# Nanobody replacements against a methionine--tRNA ligase

Target, methionine--tRNA ligase from Phycisphaerae: MTEFLPQISFEEFAKLDLRVVTVIKAELHPDADRLLKLQIDDGTPEGRQICAGMKAWYAPEELEGTQVVIVANLEPRKIRGELSEGMVVAATRRNGEDAEDVAVLRCDREMPAGSKVS

Starting nanobody (VHH), numbered sequentially along the chain: QVQLQESGGGLVQAGGSLRLSCTASGRTSSLGAVGWFRQAPGKEREFVATVLLWIPITDYADSVKGRFTISRDNAKNTVYLQMNSLKPEDTAVYYCAASPNDPGYNPGEWDYWGQGTQVTVSS

Here is the predicted structure of the unmutated complex.
Amino acid sequence: MTEFLPQISFEEFAKLDLRVVTVIKAELHPDADRLLKLQIDDGTPEGRQICAGMKAWYAPEELEGTQVVIVANLEPRKIRGELSEGMVVAATRRNGEDAEDVAVLRCDREMPAGSKVS
Amino acid sequence: QVQLQESGGGLVQAGGSLRLSCTASGRTSSLGAVGWFRQAPGKEREFVATVLLWIPITDYADSVKGRFTISRDNAKNTVYLQMNSLKPEDTAVYYCAASPNDPGYNPGEWDYWGQGTQVTVSS
């Protein structure tokens, strides 16, 4: 039986800052087996780093130069010593907490880095 | 400002199962990771498992991989440790820990701790 999450208001949804971004560089996380470190062009000069749990499904070279969708306004966290500022949005098939397949969301055509998603 | 309460410990025969719960209260919105540690008599507190709360990534000590599963129910601010195929070596006090960040395997770098729940595995 499929169980959808409870309904939310548009105001609640609007709190999410979803953006199209470009992965500039991807590399293995030095201390976390399942993570990649992504250097992100988010439309700002500084960009950002995001740690993403997709190493089992994506090699770094498959991500570099491609666009993904992120939640841009999550509180920053350090994950095994590495800063992570956001979350890559992906479709996930799971067995409990263990992901069996992960597919990143992308735009069907190129957009400027930092483009708002609504 | 975060309080953690473990439950679910007890006595079980080898090969059996237990599920531990860790419920968080207080300022839980700042938490980023929850972990389980354990301490057997005469030994140092050691890492068992961790889950990141907004990147659903788990990690396990080698000694428990394949037998223990960490999971969470964010609506209840609760993290579970399902312990299957228990061995006498798993006997310990199990502690829940939480942090805004993921400090990794070192118990001394975790911010909040529960009081512990005893797990005893008889042969």
């Amino acid at each position: 039986m499929t169980e959808f999450l409870p309904q939310i208001s548009f105001e609640e949804f609007a709190k999410l800052d979803l953006r199209v971004v470009t992965v500039i560089k991807a590399e293995l996380h030095p201390d976390a087996d399942r993570l990649l470190k992504l250097q992100i062009d988010d439309g700002t000069p500084e960009g950002r780093q995001i740690c993403a749990g997709m190493k089992a499904w994506y090699a770094p070279e498959e991500l570099e130069g491609t666009q993904v969708v992120i939640v841009a306004n999550l509180e920053p966290r350090k994950i095994r010593g590495e800063l992570s500022e956001g979350m890559v949005v992906a479709a996930t098939r799971r067995n409990g907490e263990d992901a069996e397949d992960v597919a990143v969301l992308r735009c069907d055509r190129e957009m400027p880095a930092g483009s708002k998603v609504s | 400002q975060v309080q953690l309460q473990e439950s679910g410990g007890g006595l079980v025969q080898a090969g059996g199962s237990l599920r531990l719960s860790c419920t968080a209260s207080g300022r839980t919105s700042s938490l980023g990771a929850v972990g389980w540690f354990r301490q057997a008599p005469g030994k140092e507190r050691e890492f068992v498992a961790t889950v990141l709360l907004w990147i659903p990534i788990t990690d396990y000590a080698d000694s428990v991989k394949g037998r223990f599963t960490i999971s969470r129910d964010n609506a209840k601010n609760t993290v579970y440790l399902q312990m299957n195929s228990l061995k006498p070596e798993d006997t310990a006090v199990y502690y829940c820990a939480a942090s805004p960040n993921d400090p990794g395997y070192n118990p001394g770098e975790w911010d909040y701790w529960g009081q512990g729940t005893q797990v005893t595995v008889s042969s």

Every structure and binding outcome here was computed, not measured.

## Round 1

The replacements were N101R and D102N, in CDR3. Asn101 had hydrogen-bonded to the backbone of target Lys78. Asp102 had paired its backbone with target Lys78 and Arg80 and formed a salt bridge with Arg80.

There was reason to expect weaker binding than for the starting design, which remained the parent. No reliable pose emerged, but adding positive charge beside this basic stretch was plausibly unfavorable.

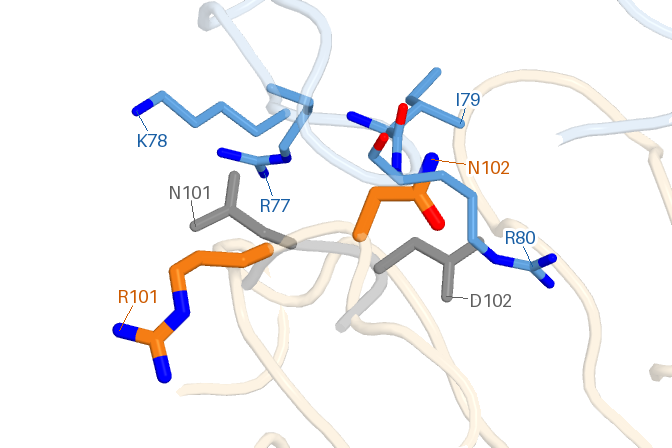
D102N and N101R overlaid on the parent's pose near target Arg77 to Arg80, with old side chains gray, new ones orange and target residues blue. Throughout, dashed lines are the polar contacts of just the one model drawn; some don't hold up in repeat predictions, and the text doesn't count them.

## Round 2

S30R, L52D and Y105P spanned all three CDRs. The Ser30 backbone had hydrogen-bonded to target Arg77, Leu52 had rested against target Ile79, and Tyr105 had hydrogen-bonded to target Arg80.

Our model suggested that the set greatly enhanced recognition, and it became the parent. In a shifted pose, Arg30 formed a salt bridge with target Glu75, as did Asp52 with target Arg77, which also bonded to the backbone of binder Gly32. Pro105 made no lasting contact. The complementary charges probably helped, although no replacement was isolated.

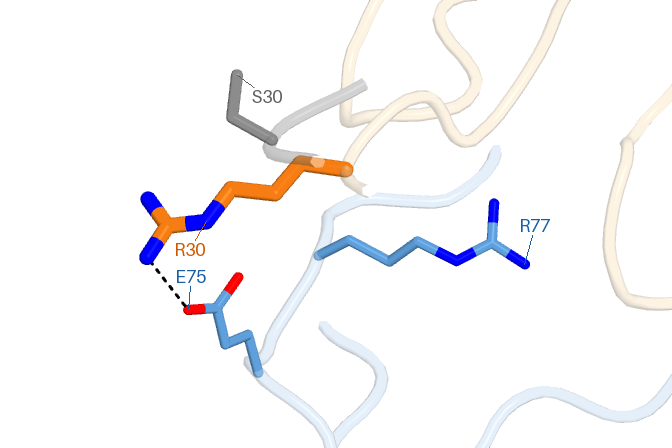
S30R beside target Glu75 and Arg77.

## Round 3

I57W in CDR2 was paired with N101E. Ile57 had leaned on target Arg34 and Leu35, and Asn101 had bonded to the backbone of target Lys78.

The predicted outcome, compared with the parent, was a loss. Trp57 reached more widely, including to target Ala32 and Ile79, but Glu101 lacked the hydrogen bond, and binder Gly32 lost its bond to target Arg77. The extra packing apparently could not compensate.

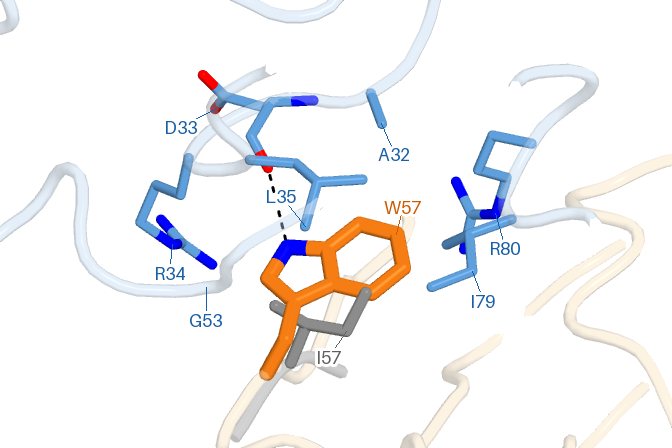
I57W among target Ala32, Arg34, Leu35, Gly53, Ile79 and Arg80.

## Round 4

CDR3 received P100R, N101D and D102Y. Pro100 had grazed target Arg77, Asn101 had bonded to target Lys78, and Asp102 had paired its charge with target Arg80.

Weaker binding was expected, so the parent stayed. Arg100 gained a salt bridge to target Glu75, and Asp101 still bonded to target Lys78. Tyr102 preserved the backbone pairing but gave up the salt bridge, which may have outweighed the additions.

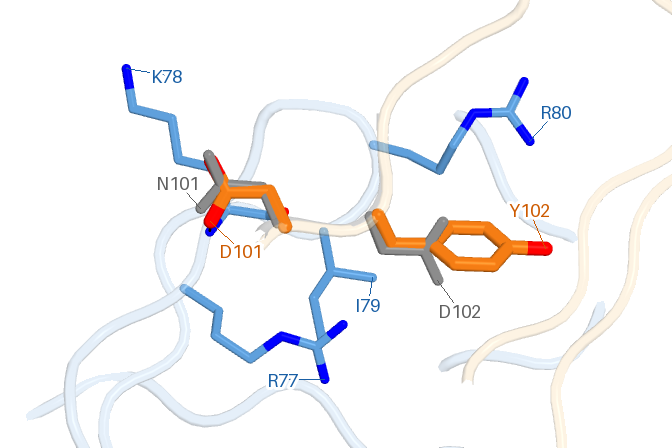
D102Y and N101D along target Arg77 to Arg80.

## Round 5

D52N, T58S and D59E all lay in CDR2. Asp52 and Asp59 had formed salt bridges with target Arg77 and Arg80, respectively, while Thr58 had brushed target Arg34 and Arg80.

Our model suggested that these changes severely hindered recognition. Glu59 kept its bridge and Ser58 remained peripheral, but Asn52 only skimmed target Ile79. Asparagine resembles aspartate in size, so the missing charge was the likeliest cause.

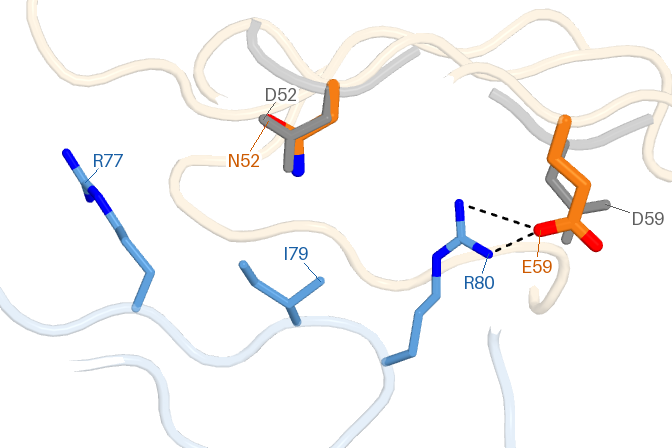
D59E and D52N with target Arg77, Ile79 and Arg80.

## Round 6

P100R and D102Y were tried with Asn101 intact. Pro100 had sat at the edge of target Arg77, and Asp102 had bridged to target Arg80.

Against the parent, the computed result was a loss. Arg100 again reached target Glu75, while target Arg80 lost both the salt bridge and its hydrogen bond to binder Thr50. The decline in round 4 therefore did not require N101D.

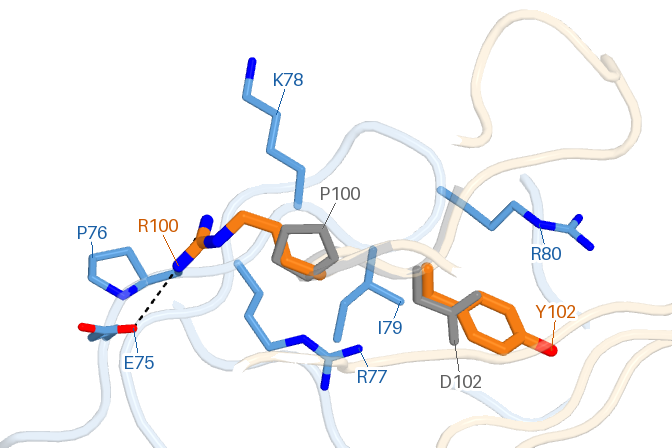
D102Y and P100R beside target Glu75 to Arg80.

## Round 7

G32P in CDR1 accompanied T58N. The Gly32 backbone had hydrogen-bonded to target Arg77, and Thr58 had lightly touched target Arg34 and Arg80.

There was reason to expect much weaker binding. Pro32 lay against target Arg77 without the hydrogen bond, and Asn58 hardly reached target Arg34. Proline's ring may have prevented a backbone shape open to glycine.

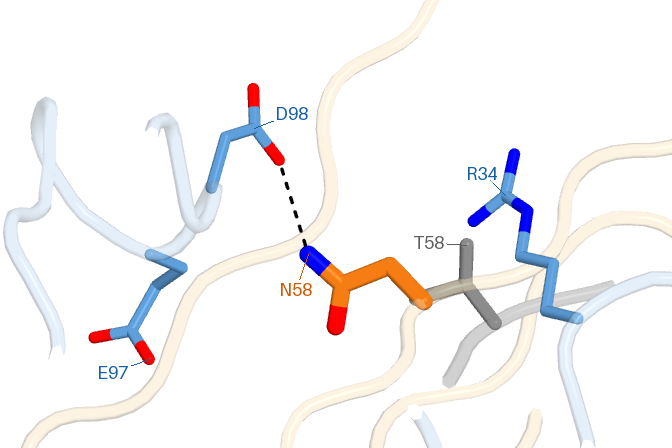
T58N near target Arg34, Glu97 and Asp98.

## Round 8

R30S was combined with N101D and D102Y. Arg30 and Asp102 had bridged to target Glu75 and Arg80, respectively, and Asn101 had bonded to target Lys78.

The model pointed to poorer recognition. Ser30 found no stable partner, and both salt bridges disappeared. New backbone hydrogen bonds to target Arg77 and Arg80 seemed an inadequate substitute for the charge pairs.

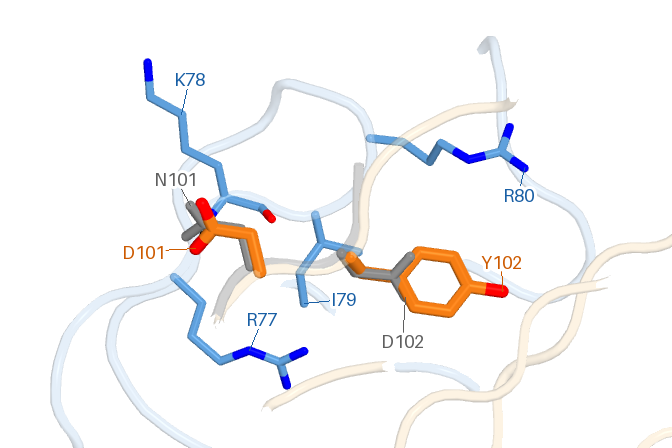
D102Y and N101D facing target Arg77 to Arg80.

## Round 9

G32A and G104S each replaced a glycine. Gly32 had bonded through its backbone to target Arg77, whereas Gly104, in CDR3, had only grazed target Arg80.

The predicted outcome was a large loss relative to the parent. The variant could not be placed with confidence, so no contacts explained it. One or both loops may have needed glycine's small size or flexibility.

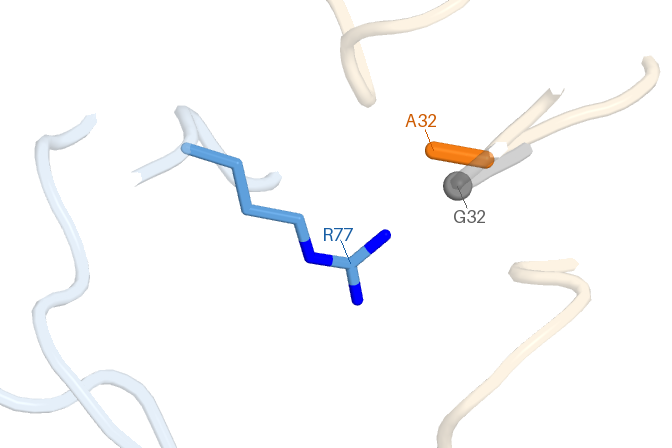
G32A next to target Arg77.

## Round 10

The replacements were R30L, D52E and P56I. Arg30 and Asp52 had paired with target Glu75 and Arg77, respectively, and Pro56, in CDR2, had rested on target Gly53.

Binding was expected to be far weaker. Ile56 met target Arg94, but neither Leu30 nor Glu52 held a consistent contact. Glutamate kept the charge yet lost the bridge, suggesting that length also mattered at binder position 52.

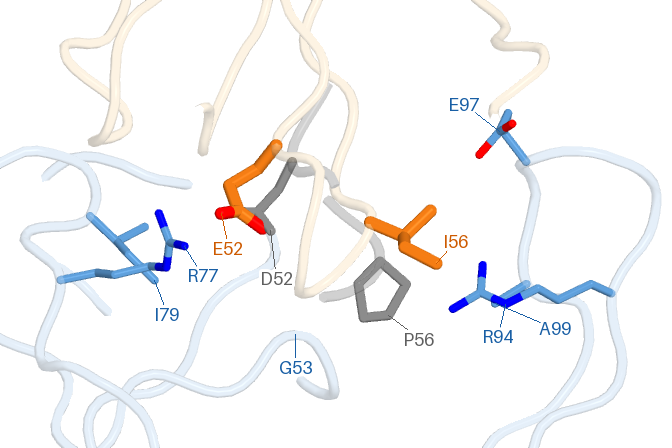
P56I and D52E with target Gly53, Arg77, Ile79 and Arg94.

## Round 11

G32N, P56Y and G104E came together. Gly32 had bonded to target Arg77, Pro56 had contacted target Gly53, and Gly104 had brushed target Arg80.

Our model suggested sharply impaired recognition and gave no dependable pose. Each side chain grew, so crowding was possible, but there were no contacts to confirm it.

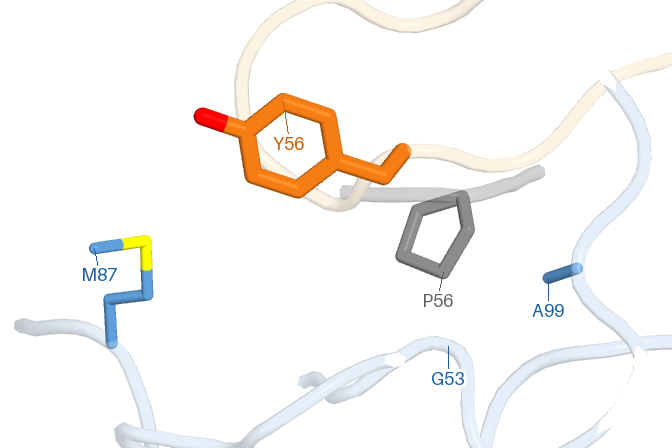
P56Y near target Gly53, Met87 and Ala99.

## Round 12

CDR2 received T50S, D52K and T58S. Thr50 had hydrogen-bonded to target Arg80, Asp52 had bridged to target Arg77, and Thr58 had skimmed target Arg34 and Arg80.

With the parent as reference, the computed outcome was a heavy loss. The pose was uncertain. Repulsion between Lys52 and target Arg77 was a reasonable inference, consistent with the earlier changes at that position.

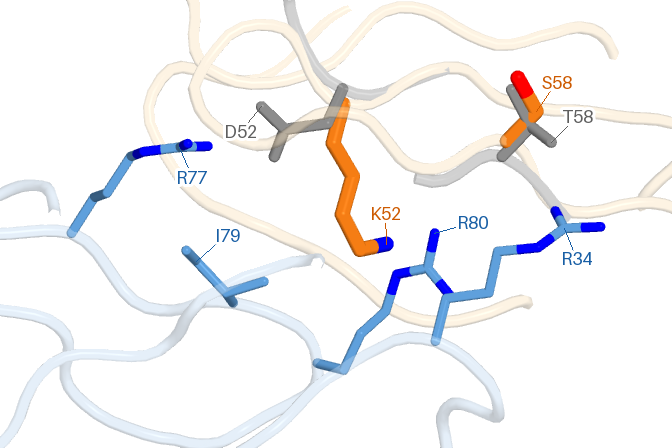
T58S and D52K overlaid on the parent's pose near target Arg34, Arg77, Ile79 and Arg80.

## Round 13

R30H and G32H changed CDR1, where Arg30 had paired with target Glu75 and Gly32 had bonded to target Arg77.

There was reason to expect a steep drop in binding. Both histidines made only glancing contacts, and binder Asp52 lost its bridge to target Arg77. Bulk at binder position 32 may have disturbed the arrangement around that arginine.

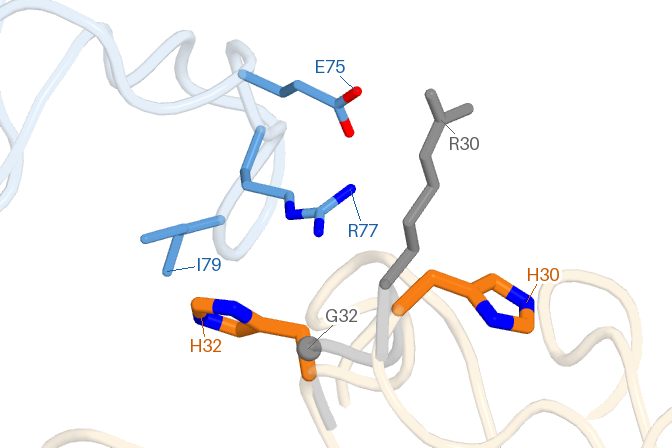
R30H and G32H with target Glu75, Arg77 and Ile79.

## Round 14

I57M and D59L changed CDR2, where Ile57 had leaned on target Arg34 and Leu35 and Asp59 had bridged to target Arg80.

Our model suggested enhanced recognition, and this variant became the parent. Met57 kept the packing and paired its backbone with target Glu97, while Leu59 scarcely met target Arg80. Binder Val51 now touched target Glu97, and binder Pro56 reached target Arg94 and Asp98. Flexible methionine, the removal of a charge, or both may have let CDR2 settle against this strand region.

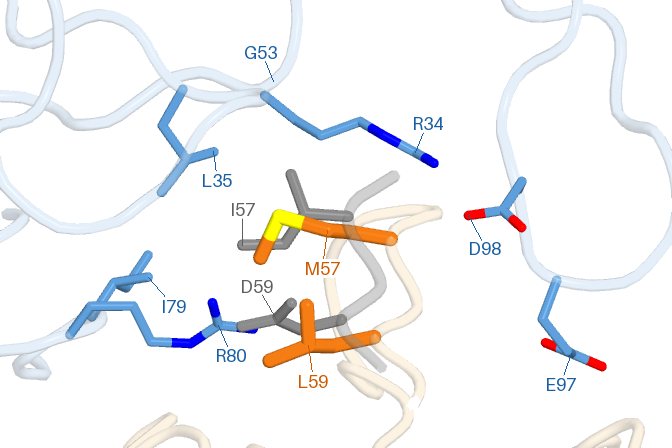
I57M and D59L among target Arg34, Leu35, Arg80, Glu97 and Asp98.

## Round 15

N101D and D102A were made in the new parent. Asn101 had bonded to target Lys78, and Asp102 had combined backbone pairing with a salt bridge to target Arg80.

The predicted outcome against that parent was a large loss. Asp101 kept its bond and Ala102 the backbone pairing, but the salt bridge vanished. Binder Trp54 also left target Met87, and binder Pro56 lost its backbone bond to target Ala99. The missing Asp102 carboxylate was again a likely contributor, though never tested alone.

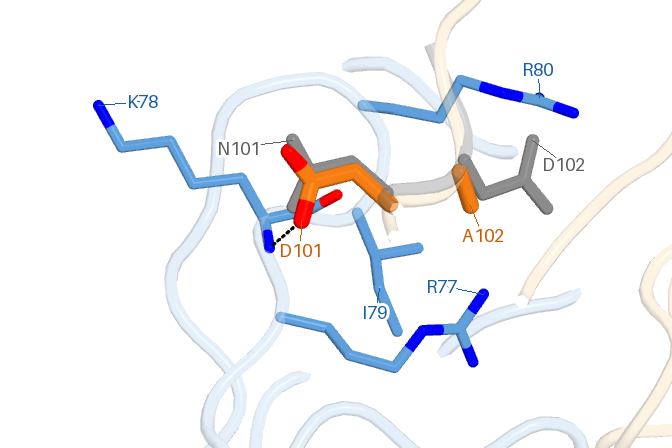
D102A and N101D along target Arg77 to Arg80.

## What the predictions favored

The best design came from round 14 and carried S30R, L52D, I57M, D59L and Y105P. It was predicted to bind far better than the start, with moderate confidence in its interface.

Final sequence: QVQLQESGGGLVQAGGSLRLSCTASGRTSRLGAVGWFRQAPGKEREFVATVDLWIPMTLYADSVKGRFTISRDNAKNTVYLQMNSLKPEDTAVYYCAASPNDPGPNPGEWDYWGQGTQVTVSS

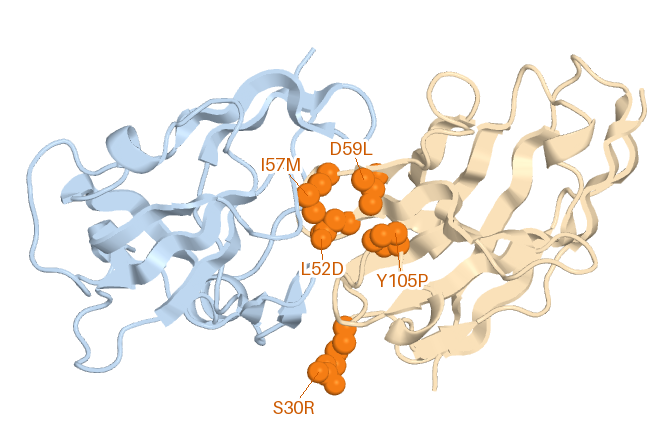
The final complex, with the target pale blue, the binder pale orange and side chains that differ from the start as orange spheres.

The predictions favored matching the charges along target Glu75 to Arg80: binder Arg30 for Glu75, the short acid Asp52 for Arg77, and Asp102 for Arg80. Hydrogen bonds from binder Gly32, Asn101 and the Asp102 backbone held the same stretch. In CDR2, they favored nonpolar packing, with Trp54 on target Leu74, Arg77 and Met87, and Met57 on target Arg34 and Leu35. Binder Pro56 to Thr58 added backbone bonds along target Glu97 to Ala99.

Because replacements always came in groups, individual preferences remained inferences. The changes to avoid appeared to be adding a side chain at binder position 32, neutralizing, lengthening or reversing the charge of Asp52, and removing the acid at 102. The salt bridge from binder Asp59 was dispensable, but extra contacts did not rescue variants that gave up the bridges from Asp52 or Asp102.